The target is a DUF6415 family natural product biosynthesis protein from Streptomyces niveus.

Target sequence: MCTASETVALVLDEEGPVLDSDDVSDLTARLRGHVPELVPLADGVSPNFAALHAAVAEGRRLAEQEAPAGDVLRRDHLRRLATAVQKILNQLDGTPAVFLHPQSLPFPSAAEATA

Starting minibinder sequence: SEEERRKREEAVKALKELKEKLSEMLRRGELDKEKISRLMREAYEKLKELSPNLAEALHKLIEAFEKAPPGEVSATVVDVIIRFIQAAIEAIEA

Modelled complex:
């Protein structure tokens, strides 16, 4: 079983092994699968968090893009997709602190919007 | 106060126990939706006694998890739940 967090770590680890062409293809496919798994959680937990929904929209855009031709562009696309998924995960991780301390957000929080 | 300290310790203990159980289920690949829901709701009840706001956040996560279509529970979803619980523990202990 491979989680989105594990897949992102494999892609973004600058000290990790060099990814061959099959690895790039496999990890891209995994991240494309991870994005739709995260969407219902993002919608349910934080329907009004603009930053979370922007991260989700970017992740979906990149996941729906056809992989570009050429090794350099394919690796760049993979890195961008992994970065987008990491942003979604980071936003979800931040949710408990937001609910405990609503003033910690740069904008009015979803907790206030539910009034 | 002594009661407030006790409630915090109980909530943290419940959250840590939940995290451990979910982590083990994830490692074994044995993800049972009904069992996960039940464990999360048990932790929710303890958290609600300490912090209604944080408990509401957990409640929304539970509802999102339960709304997912029937079928195999995603390892990614369980990992997100585990990370949320860890973040909640850190917020309480800060």
């Amino acid at each position: 079983m491979c989680t989105a967090s594990e897949t992102v770590a494999l892609v973004l680890d600058e000290e990790g092994p060099v990814l061959d062409s099959d690895d790039v293809s496999d990890l891209t496919a995994r991240l494309r699968g991870h994005v739709p798994e995260l969407v219902p959680l993002a919608d349910g937990v934080s329907p009004n968090f603009a930053a979370l929904h922007a991260a989700v929209a970017e992740g979906r855009r990149l996941a729906e893009q056809e992989a570009p031709a050429g090794d350099v562009l394919r690796r760049d696309h993979l890195r961008r997709l992994a970065t987008a998924v990491q942003k979604i995960l980071n936003q979800l991780d931040g949710t408990p602190a937001v609910f405990l301390h609503p003033q910690s957000l740069p904008f009015p929080s979803a907790a206030e919007a539910t009034a | 106060s002594e009661e407030e300290r006790r409630k915090r310790e109980e909530a943290v203990k419940a959250l840590k126990e939940l995290k451990e159980k979910l982590s083990e289920m994830l490692r074994r690949g044995e993800l049972d939706k009904e069992k996960i829901s039940r464990l999360m709701r048990e932790a929710y009840e303890k958290l609600k006694e300490l912090s209604p706001n944080l408990a509401e956040a957990l409640h929304k996560l539970i509802e999102a998890f339960e709304k997912a279509p029937p079928g195999e529970v995603s390892a990614t979803v369980v990992d997100v739940i585990i990370r949320f619980i860890q973040a909640a523990i850190e917020a309480i202990e800060a």

All structures and binding effects here are model predictions, and experiments might show something different.

The first variant modeled is Leu26→Lys, and it appears to enhance binding greatly. In the binder's helix 1, Leu26 rests against the target's Thr3, which the lysine only grazes. Elsewhere, binder Leu31 and Ala75 let go of target Met1, while Leu54 and Glu56 in helix 3 pick up target Leu100 and Phe99, respectively. The benefit may therefore come from how the binder settles overall, since the lysine itself touches so little. This variant becomes the parent, the best design so far and the base for further mutations.

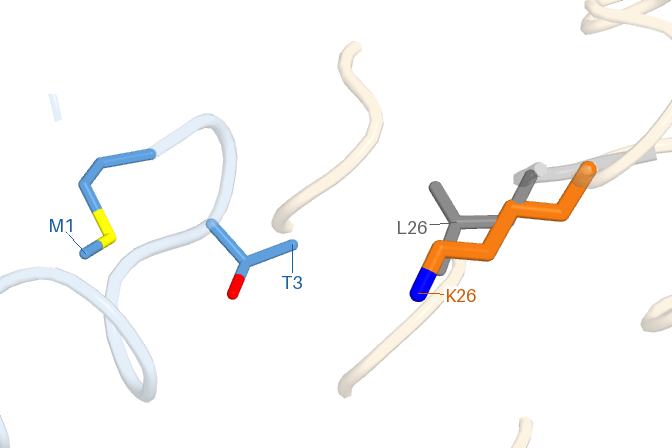
Leu26→Lys near target Met1 and Thr3, with the old side chain in gray, the new one in orange and target residues in blue. These views use one predicted model apiece and draw its polar contacts as dashes; the text goes by what most predictions agree on, which may be fewer bonds.

With Ala57→Leu + Lys60→Arg + Ala91→Val in place, the binder is predicted to bind about as well as the parent. In helix 3, Leu57 extends the alanine's contact with target Phe99 to Pro96 and Leu100, and Arg60 keeps the lysine's partners, Val45 and Phe99. In helix 4, Val91 retains target Ala97 and adds Leu100. Binder Leu54 loses target Pro96, however, so the extra bulk may largely redistribute the packing. The parent stays.

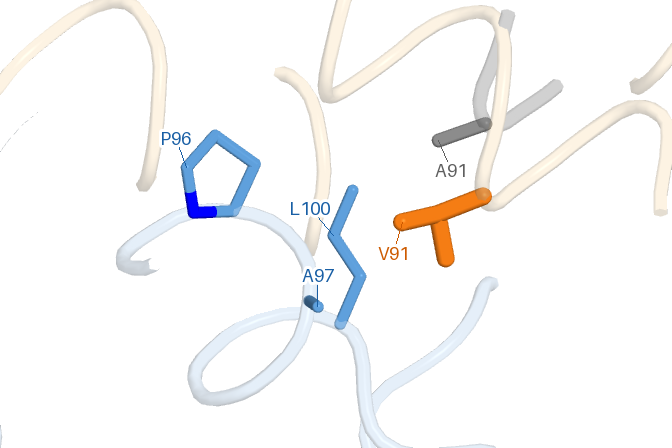
Ala91→Val beside target Pro96, Ala97 and Leu100.

The Ala91→Leu variant's computed affinity falls sharply. The leucine trades the alanine's contact with target Ala97 for Pro96 and Leu100, while binder Ala88 comes off Pro96 and Glu56 off Phe99. I suspect that a side chain this large disturbs the fit of its neighbors, even against a hydrophobic patch. The mutation is dropped.

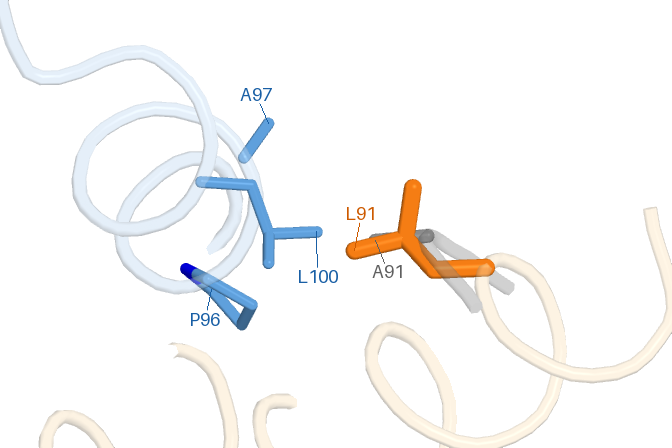
Ala91→Leu with target Pro96, Ala97 and Leu100.

With Ala57→Trp + Arg83→Glu + Ala91→Met applied, predicted binding is much reduced. The variant cannot be placed reliably, so only the old contacts guide us. Binder Arg83 forms a salt bridge with target Asp93 and a hydrogen bond to Ser5, and glutamate would bring like charges together. The two alanines lie against target Phe99 and Ala97, where larger residues might crowd. Any of the three could be responsible, and none is kept.

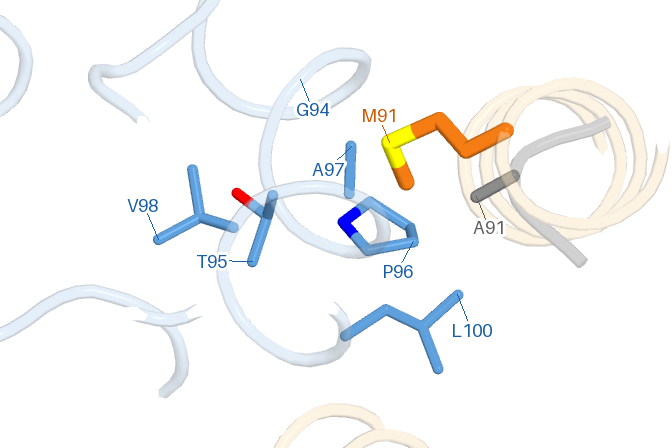
Ala91→Met, with the variant laid onto the parent's pose, near target Gly94 through Val98 and Leu100.

Here is what Asn53→Val + Lys60→Met + Ala91→Phe does to this binder: it lowers modeled affinity a great deal. Val53 stays at the fringe, like the asparagine, and Met60 still meets target Val45 and Phe99. Phe91 leaves target Ala97 for Leu100 and His101, while binder Leu54 and Ala88 lose Pro96 and Glu56 loses Phe99. The resemblance to Ala91→Leu suggests bulk at position 91 again, though this variant does not isolate it. The parent is unchanged.

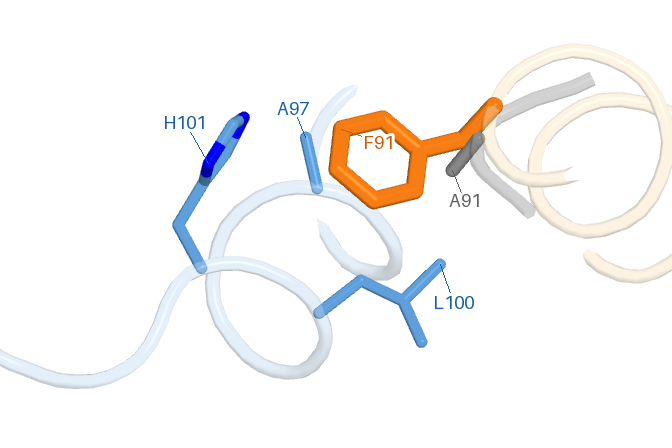
Ala91→Phe beside target Ala97, Leu100 and His101.

As I read the prediction, Ala64→Phe + Ser74→Asn + Ile92→Arg is a large loss for binding. In the parent, Ala64 of helix 3 nestles against target Leu41 and Gly44, the loop residue Ser74 hydrogen-bonds to target Glu37, and Ile92 just brushes target Leu100. A phenyl ring may not fit the alanine's space, or asparagine may spoil the hydrogen bond, but there is no trustworthy complex to settle it. All three are discarded.

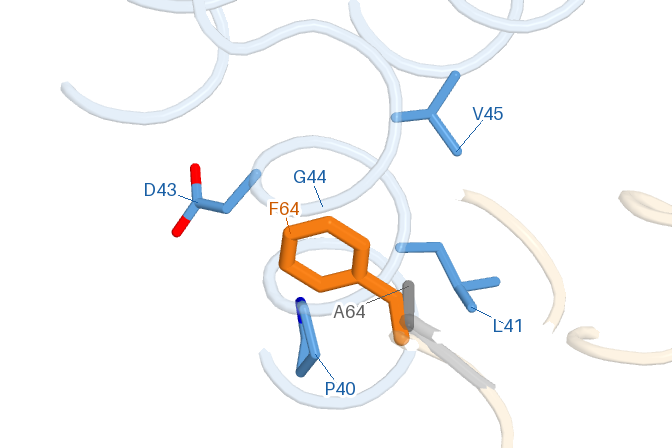
Ala64→Phe, with the variant superposed on the parent's pose, among target Pro40, Leu41, Asp43, Gly44 and Val45.

Modeled on its own, Ala75→Pro appears to impair binding severely. This position, at the start of the binder's helix 4, makes only glancing contact with target Thr3 as either residue. The contacts do not explain the loss, and the parent keeps its alanine.

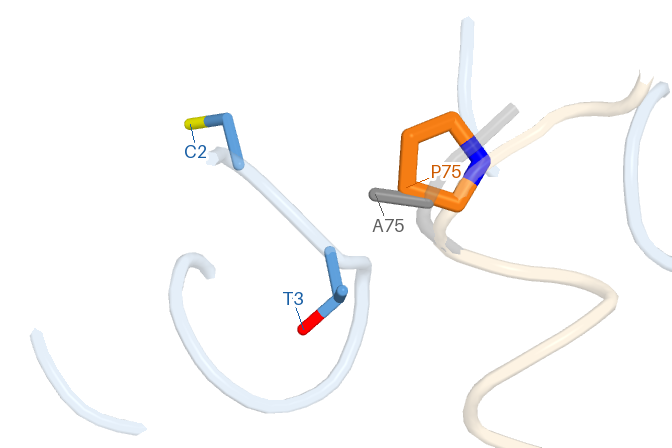
Ala75→Pro next to target Cys2 and Thr3.

With Glu56→Asp + Lys60→Thr + Ala75→Ser in place, the binder is expected to bind far worse. The parent's Glu56 leans on target Phe99, its Lys60 spans Val45 and Phe99, and its Ala75 hardly reaches Thr3. Long charged side chains can offer their methylene groups to a hydrophobic surface, and aspartate and threonine may be too short to do so. That remains a guess, as no dependable binding geometry emerges, and the variant is set aside.

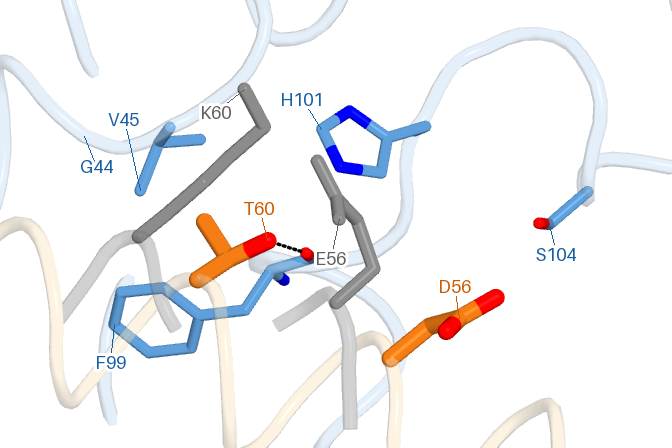
Lys60→Thr and Glu56→Asp with target Gly44, Val45, Phe99, His101 and Ser104.

The Ser23→Thr + Ala87→Ser + Ala88→Ile variant's predicted affinity increases. In helix 4, Ser87 preserves the alanine's contact with target Pro96 and adds a hydrogen bond to the backbone of Asp93, while Ile88 presents a larger hydrophobic group to the same proline. Binder position 23 has no persistent target contact before or after. Elsewhere, binder Ser74, Ala75 and Val80 gain packing against target Glu37, Met1 and Leu92, respectively, and Ala91 loses Ala97. The helix 4 pair is the likelier source of the gain, but the credit cannot be divided. This variant becomes the parent.

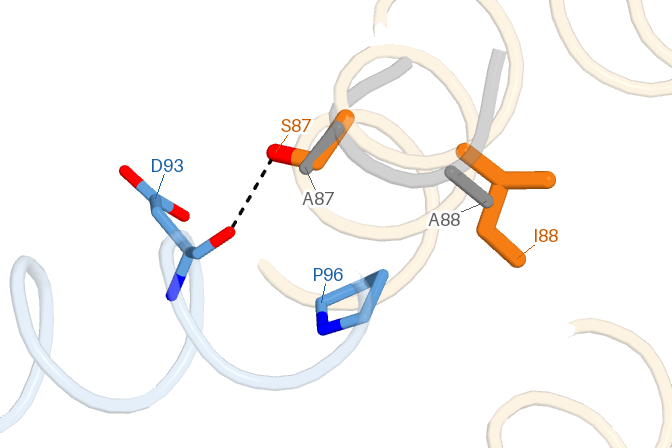
Ala87→Ser and Ala88→Ile beside target Asp93 and Pro96.

With Lys35→Glu + Asn53→Gln + Glu56→Gln applied, computed binding is essentially maintained. Position 35, in the binder's helix 2, does not engage the target with either charge. Gln53 settles against target Leu100, which the asparagine only skims, and Gln56 meets target Phe99 as the glutamate does. The added contact brings no evident benefit, so the parent stays.

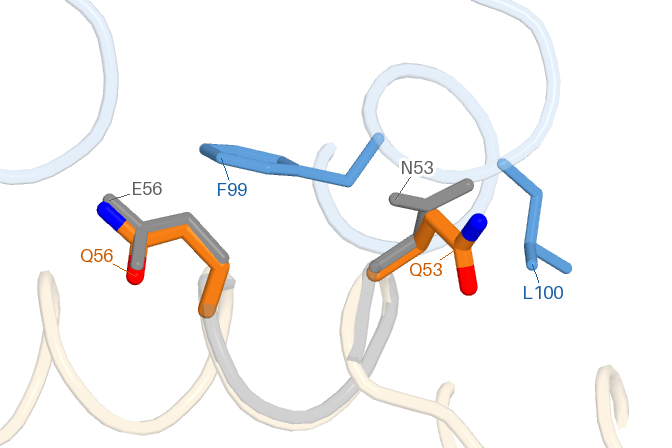
Asn53→Gln and Glu56→Gln with target Phe99 and Leu100.

Introducing Lys60→His + Ala75→Thr + Phe84→Asp lowers predicted affinity steeply. In the parent, Phe84 of helix 4 covers target Thr95 and Pro96, Lys60 lies across target Val45 and Phe99, and Ala75 touches target Met1. Putting a carboxylate in place of an interfacial aromatic ring is my main suspect, since it removes nonpolar surface and may bury a charge. With three mutations and an uncertain placement, I cannot pin it down. None is carried forward.

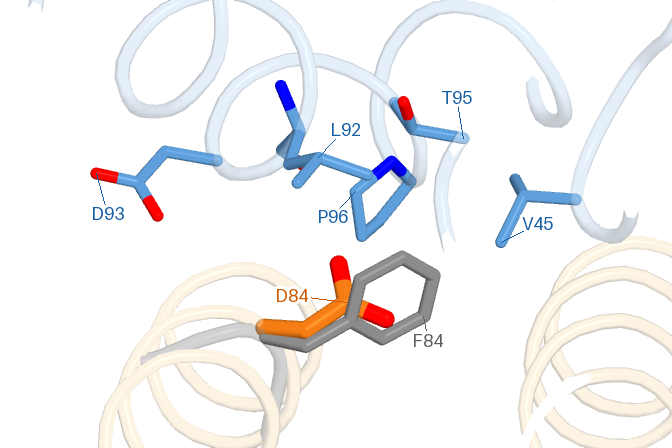
Phe84→Asp, with the variant overlaid on the parent's pose, amid target Val45, Leu92, Asp93, Thr95 and Pro96.

The way I see it, Asn53→Gln + Ala75→Pro + Asp79→Glu is a non-event for modeled binding. Gln53 again reaches target Leu100, and Pro75 keeps the alanine's contact with target Met1. In helix 4, Asp79 simply rests on target Thr3, whereas Glu79 hydrogen-bonds to Thr3 and the Ser5 backbone, and binder Arg83 loses its bond to Ser5. The proline that was so costly in the earlier parent is tolerated here, so its effect seems to depend on the surrounding sequence. The parent is retained.

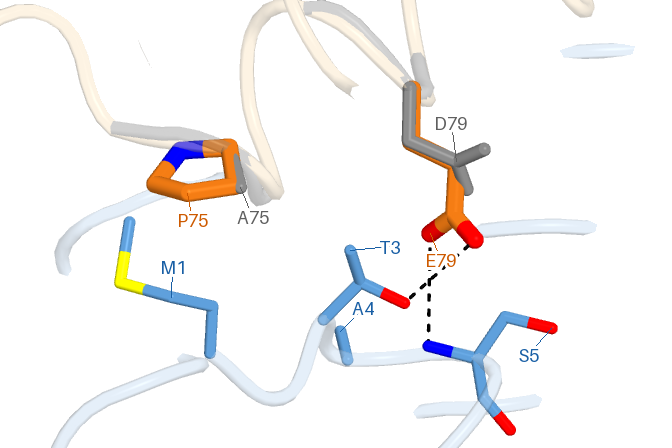
Asp79→Glu and Ala75→Pro near target Met1, Thr3, Ala4 and Ser5.

When Asp79→Glu is modeled alone, it appears to leave binding about the same. The longer side chain stays against target Thr3 and adds hydrogen bonds to Thr3 and Ser5, while binder Arg83 again gives up Ser5. This looks like an exchange of polar partners with little net return, and it is not adopted.

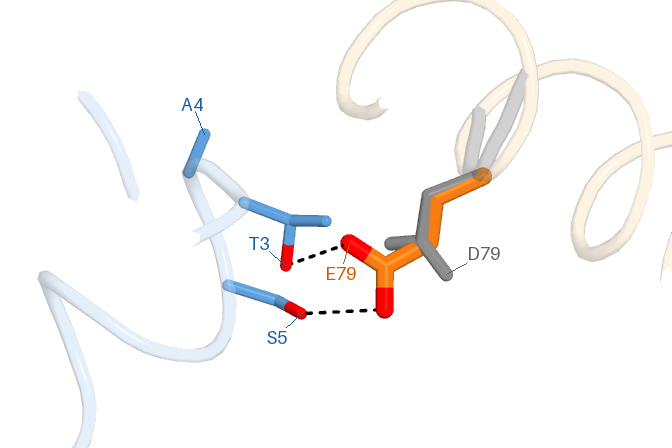
Asp79→Glu with target Thr3, Ala4 and Ser5.

With Thr76→Pro in place, the binder is predicted to bind much more weakly. Thr76, early in helix 4, fits against target Ala4, Glu37 and Leu38, and hydrogen-bonds to His34, Glu37 and the Ala4 backbone. Proline has neither a hydroxyl nor a backbone NH, so it probably cannot sustain that network, although the variant yields no reliable complex to inspect. The threonine stays.

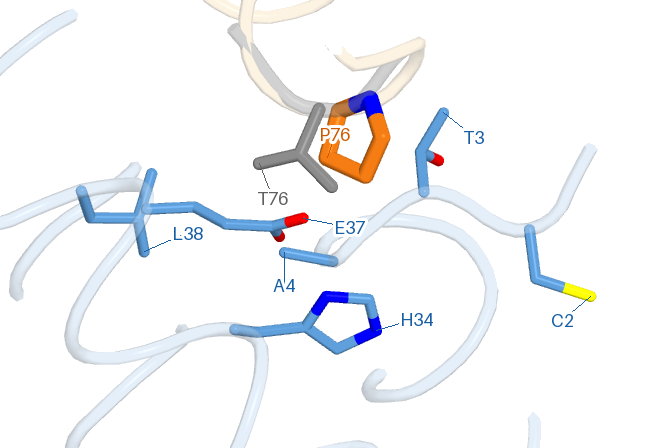
Thr76→Pro, with the variant laid onto the parent's pose, near target Thr3, Ala4, His34, Glu37 and Leu38.

The Leu54→Val + Thr76→Asp + Ile88→Ala variant's computed affinity drops a long way. The binder shifts on the target, and Asp76 hydrogen-bonds to the backbone of target Ala4 and Ser5 but lacks the threonine's bonds to His34 and Glu37, perhaps because Glu37 repels it. The smaller Val54 and Ala88 both lose target Pro96, and binder Lys60 and Leu61 slip off target Val45. New contacts with target Pro36, Pro40 and Phe99 apparently do not compensate. Both charge and lost packing could contribute, and the parent stands.

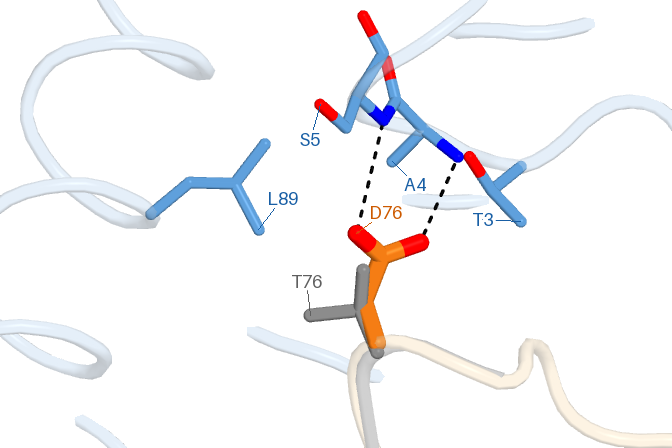
Thr76→Asp, with the parent binder laid onto the new pose, beside target Thr3, Ala4, Ser5 and Leu89.

With Glu56→Gln applied, binding is expected to hold roughly steady. Both side chains lie against target Phe99, which suggests that this contact does not need the negative charge. Binder Ser74 loses its packing against target Glu37 at no clear cost. The parent keeps its glutamate.

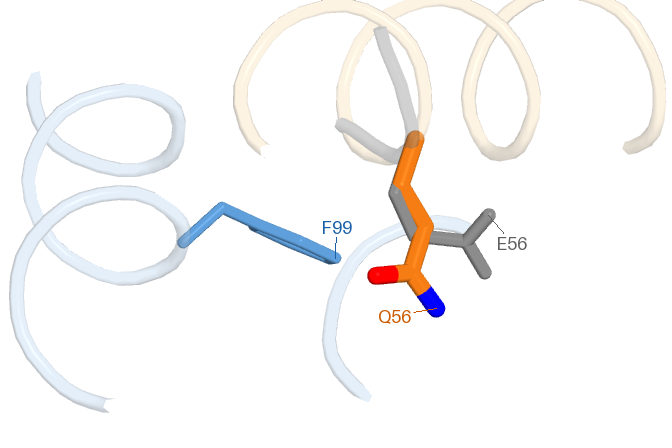
Glu56→Gln beside target Phe99.

As for Asn53→Gln alone, it keeps predicted affinity about where it is. The binder's asparagine scarcely reaches target Phe99 and Leu100, while glutamine, one methylene longer, makes fuller contact with Leu100. As in the combinations that include it, this peripheral contact seems to count for little, and the mutation is not kept.

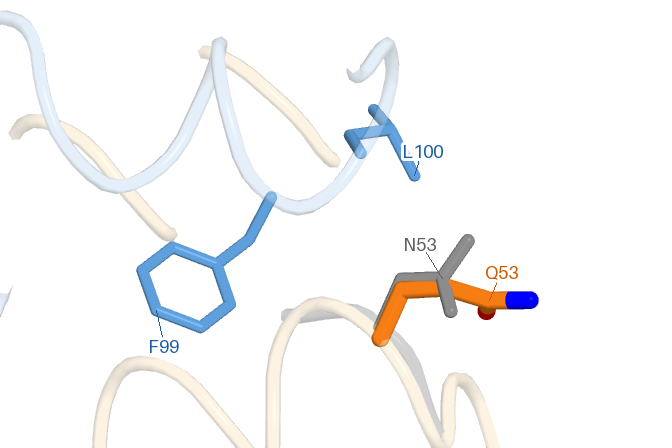
Asn53→Gln with target Phe99 and Leu100.

The best design overall carries Ser23→Thr + Leu26→Lys + Ala87→Ser + Ala88→Ile. It is predicted to bind far better than the starting design, with a confidently modeled interface.

Final sequence: SEEERRKREEAVKALKELKEKLTEMKRRGELDKEKISRLMREAYEKLKELSPNLAEALHKLIEAFEKAPPGEVSATVVDVIIRFIQSIIEAIEA

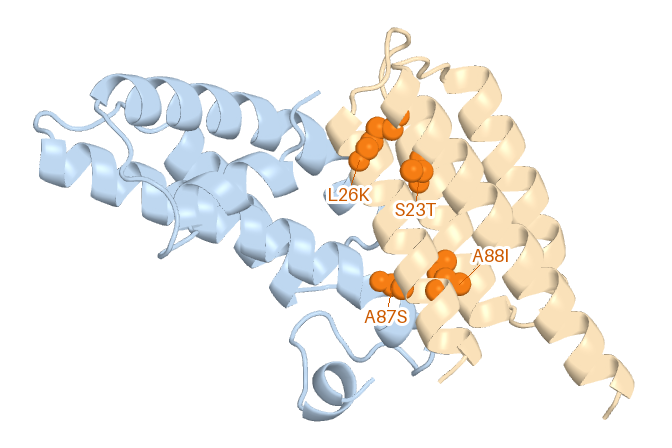
The whole final complex, with the target in pale blue, the binder in pale orange and side chains that differ from the start as orange spheres.

The predictions favor a binder that meets this target with helices 3 and 4, combining polar anchors with close nonpolar packing. At one end, binder Ser74 and Thr76 offer small hydroxyl side chains to target Glu37, and the threonine also bonds to His34 and the Ala4 backbone. Along helix 4, Val77 and Val80 cover target Leu41, and a positive Arg83 pairs with target Asp93. Target Pro96 is surrounded by the binder's hydrophobic Leu54, Phe84 and Ile88, together with Ser87, which also bonds to the Asp93 backbone. On helix 3, the favored arrangement has long side chains at 56 and 60 reaching target Phe99, with either glutamate or glutamine at 56, and a small Ala64 facing target Leu41 and Gly44. At binder position 26, lysine is strongly preferred to leucine despite making little contact.

The predictions argue against proline at binder position 76 and against leucine or similarly bulky residues at 91, and they make proline at 75 a risk that depends on context. Acidic residues at 76, 83 or 84, a large ring at 64, and shorter side chains at 54, 56 or 60 also look unfavorable, though that evidence comes only from combined mutations. Extra contacts from Gln53 or Glu79 are tolerated but bring no predicted gain.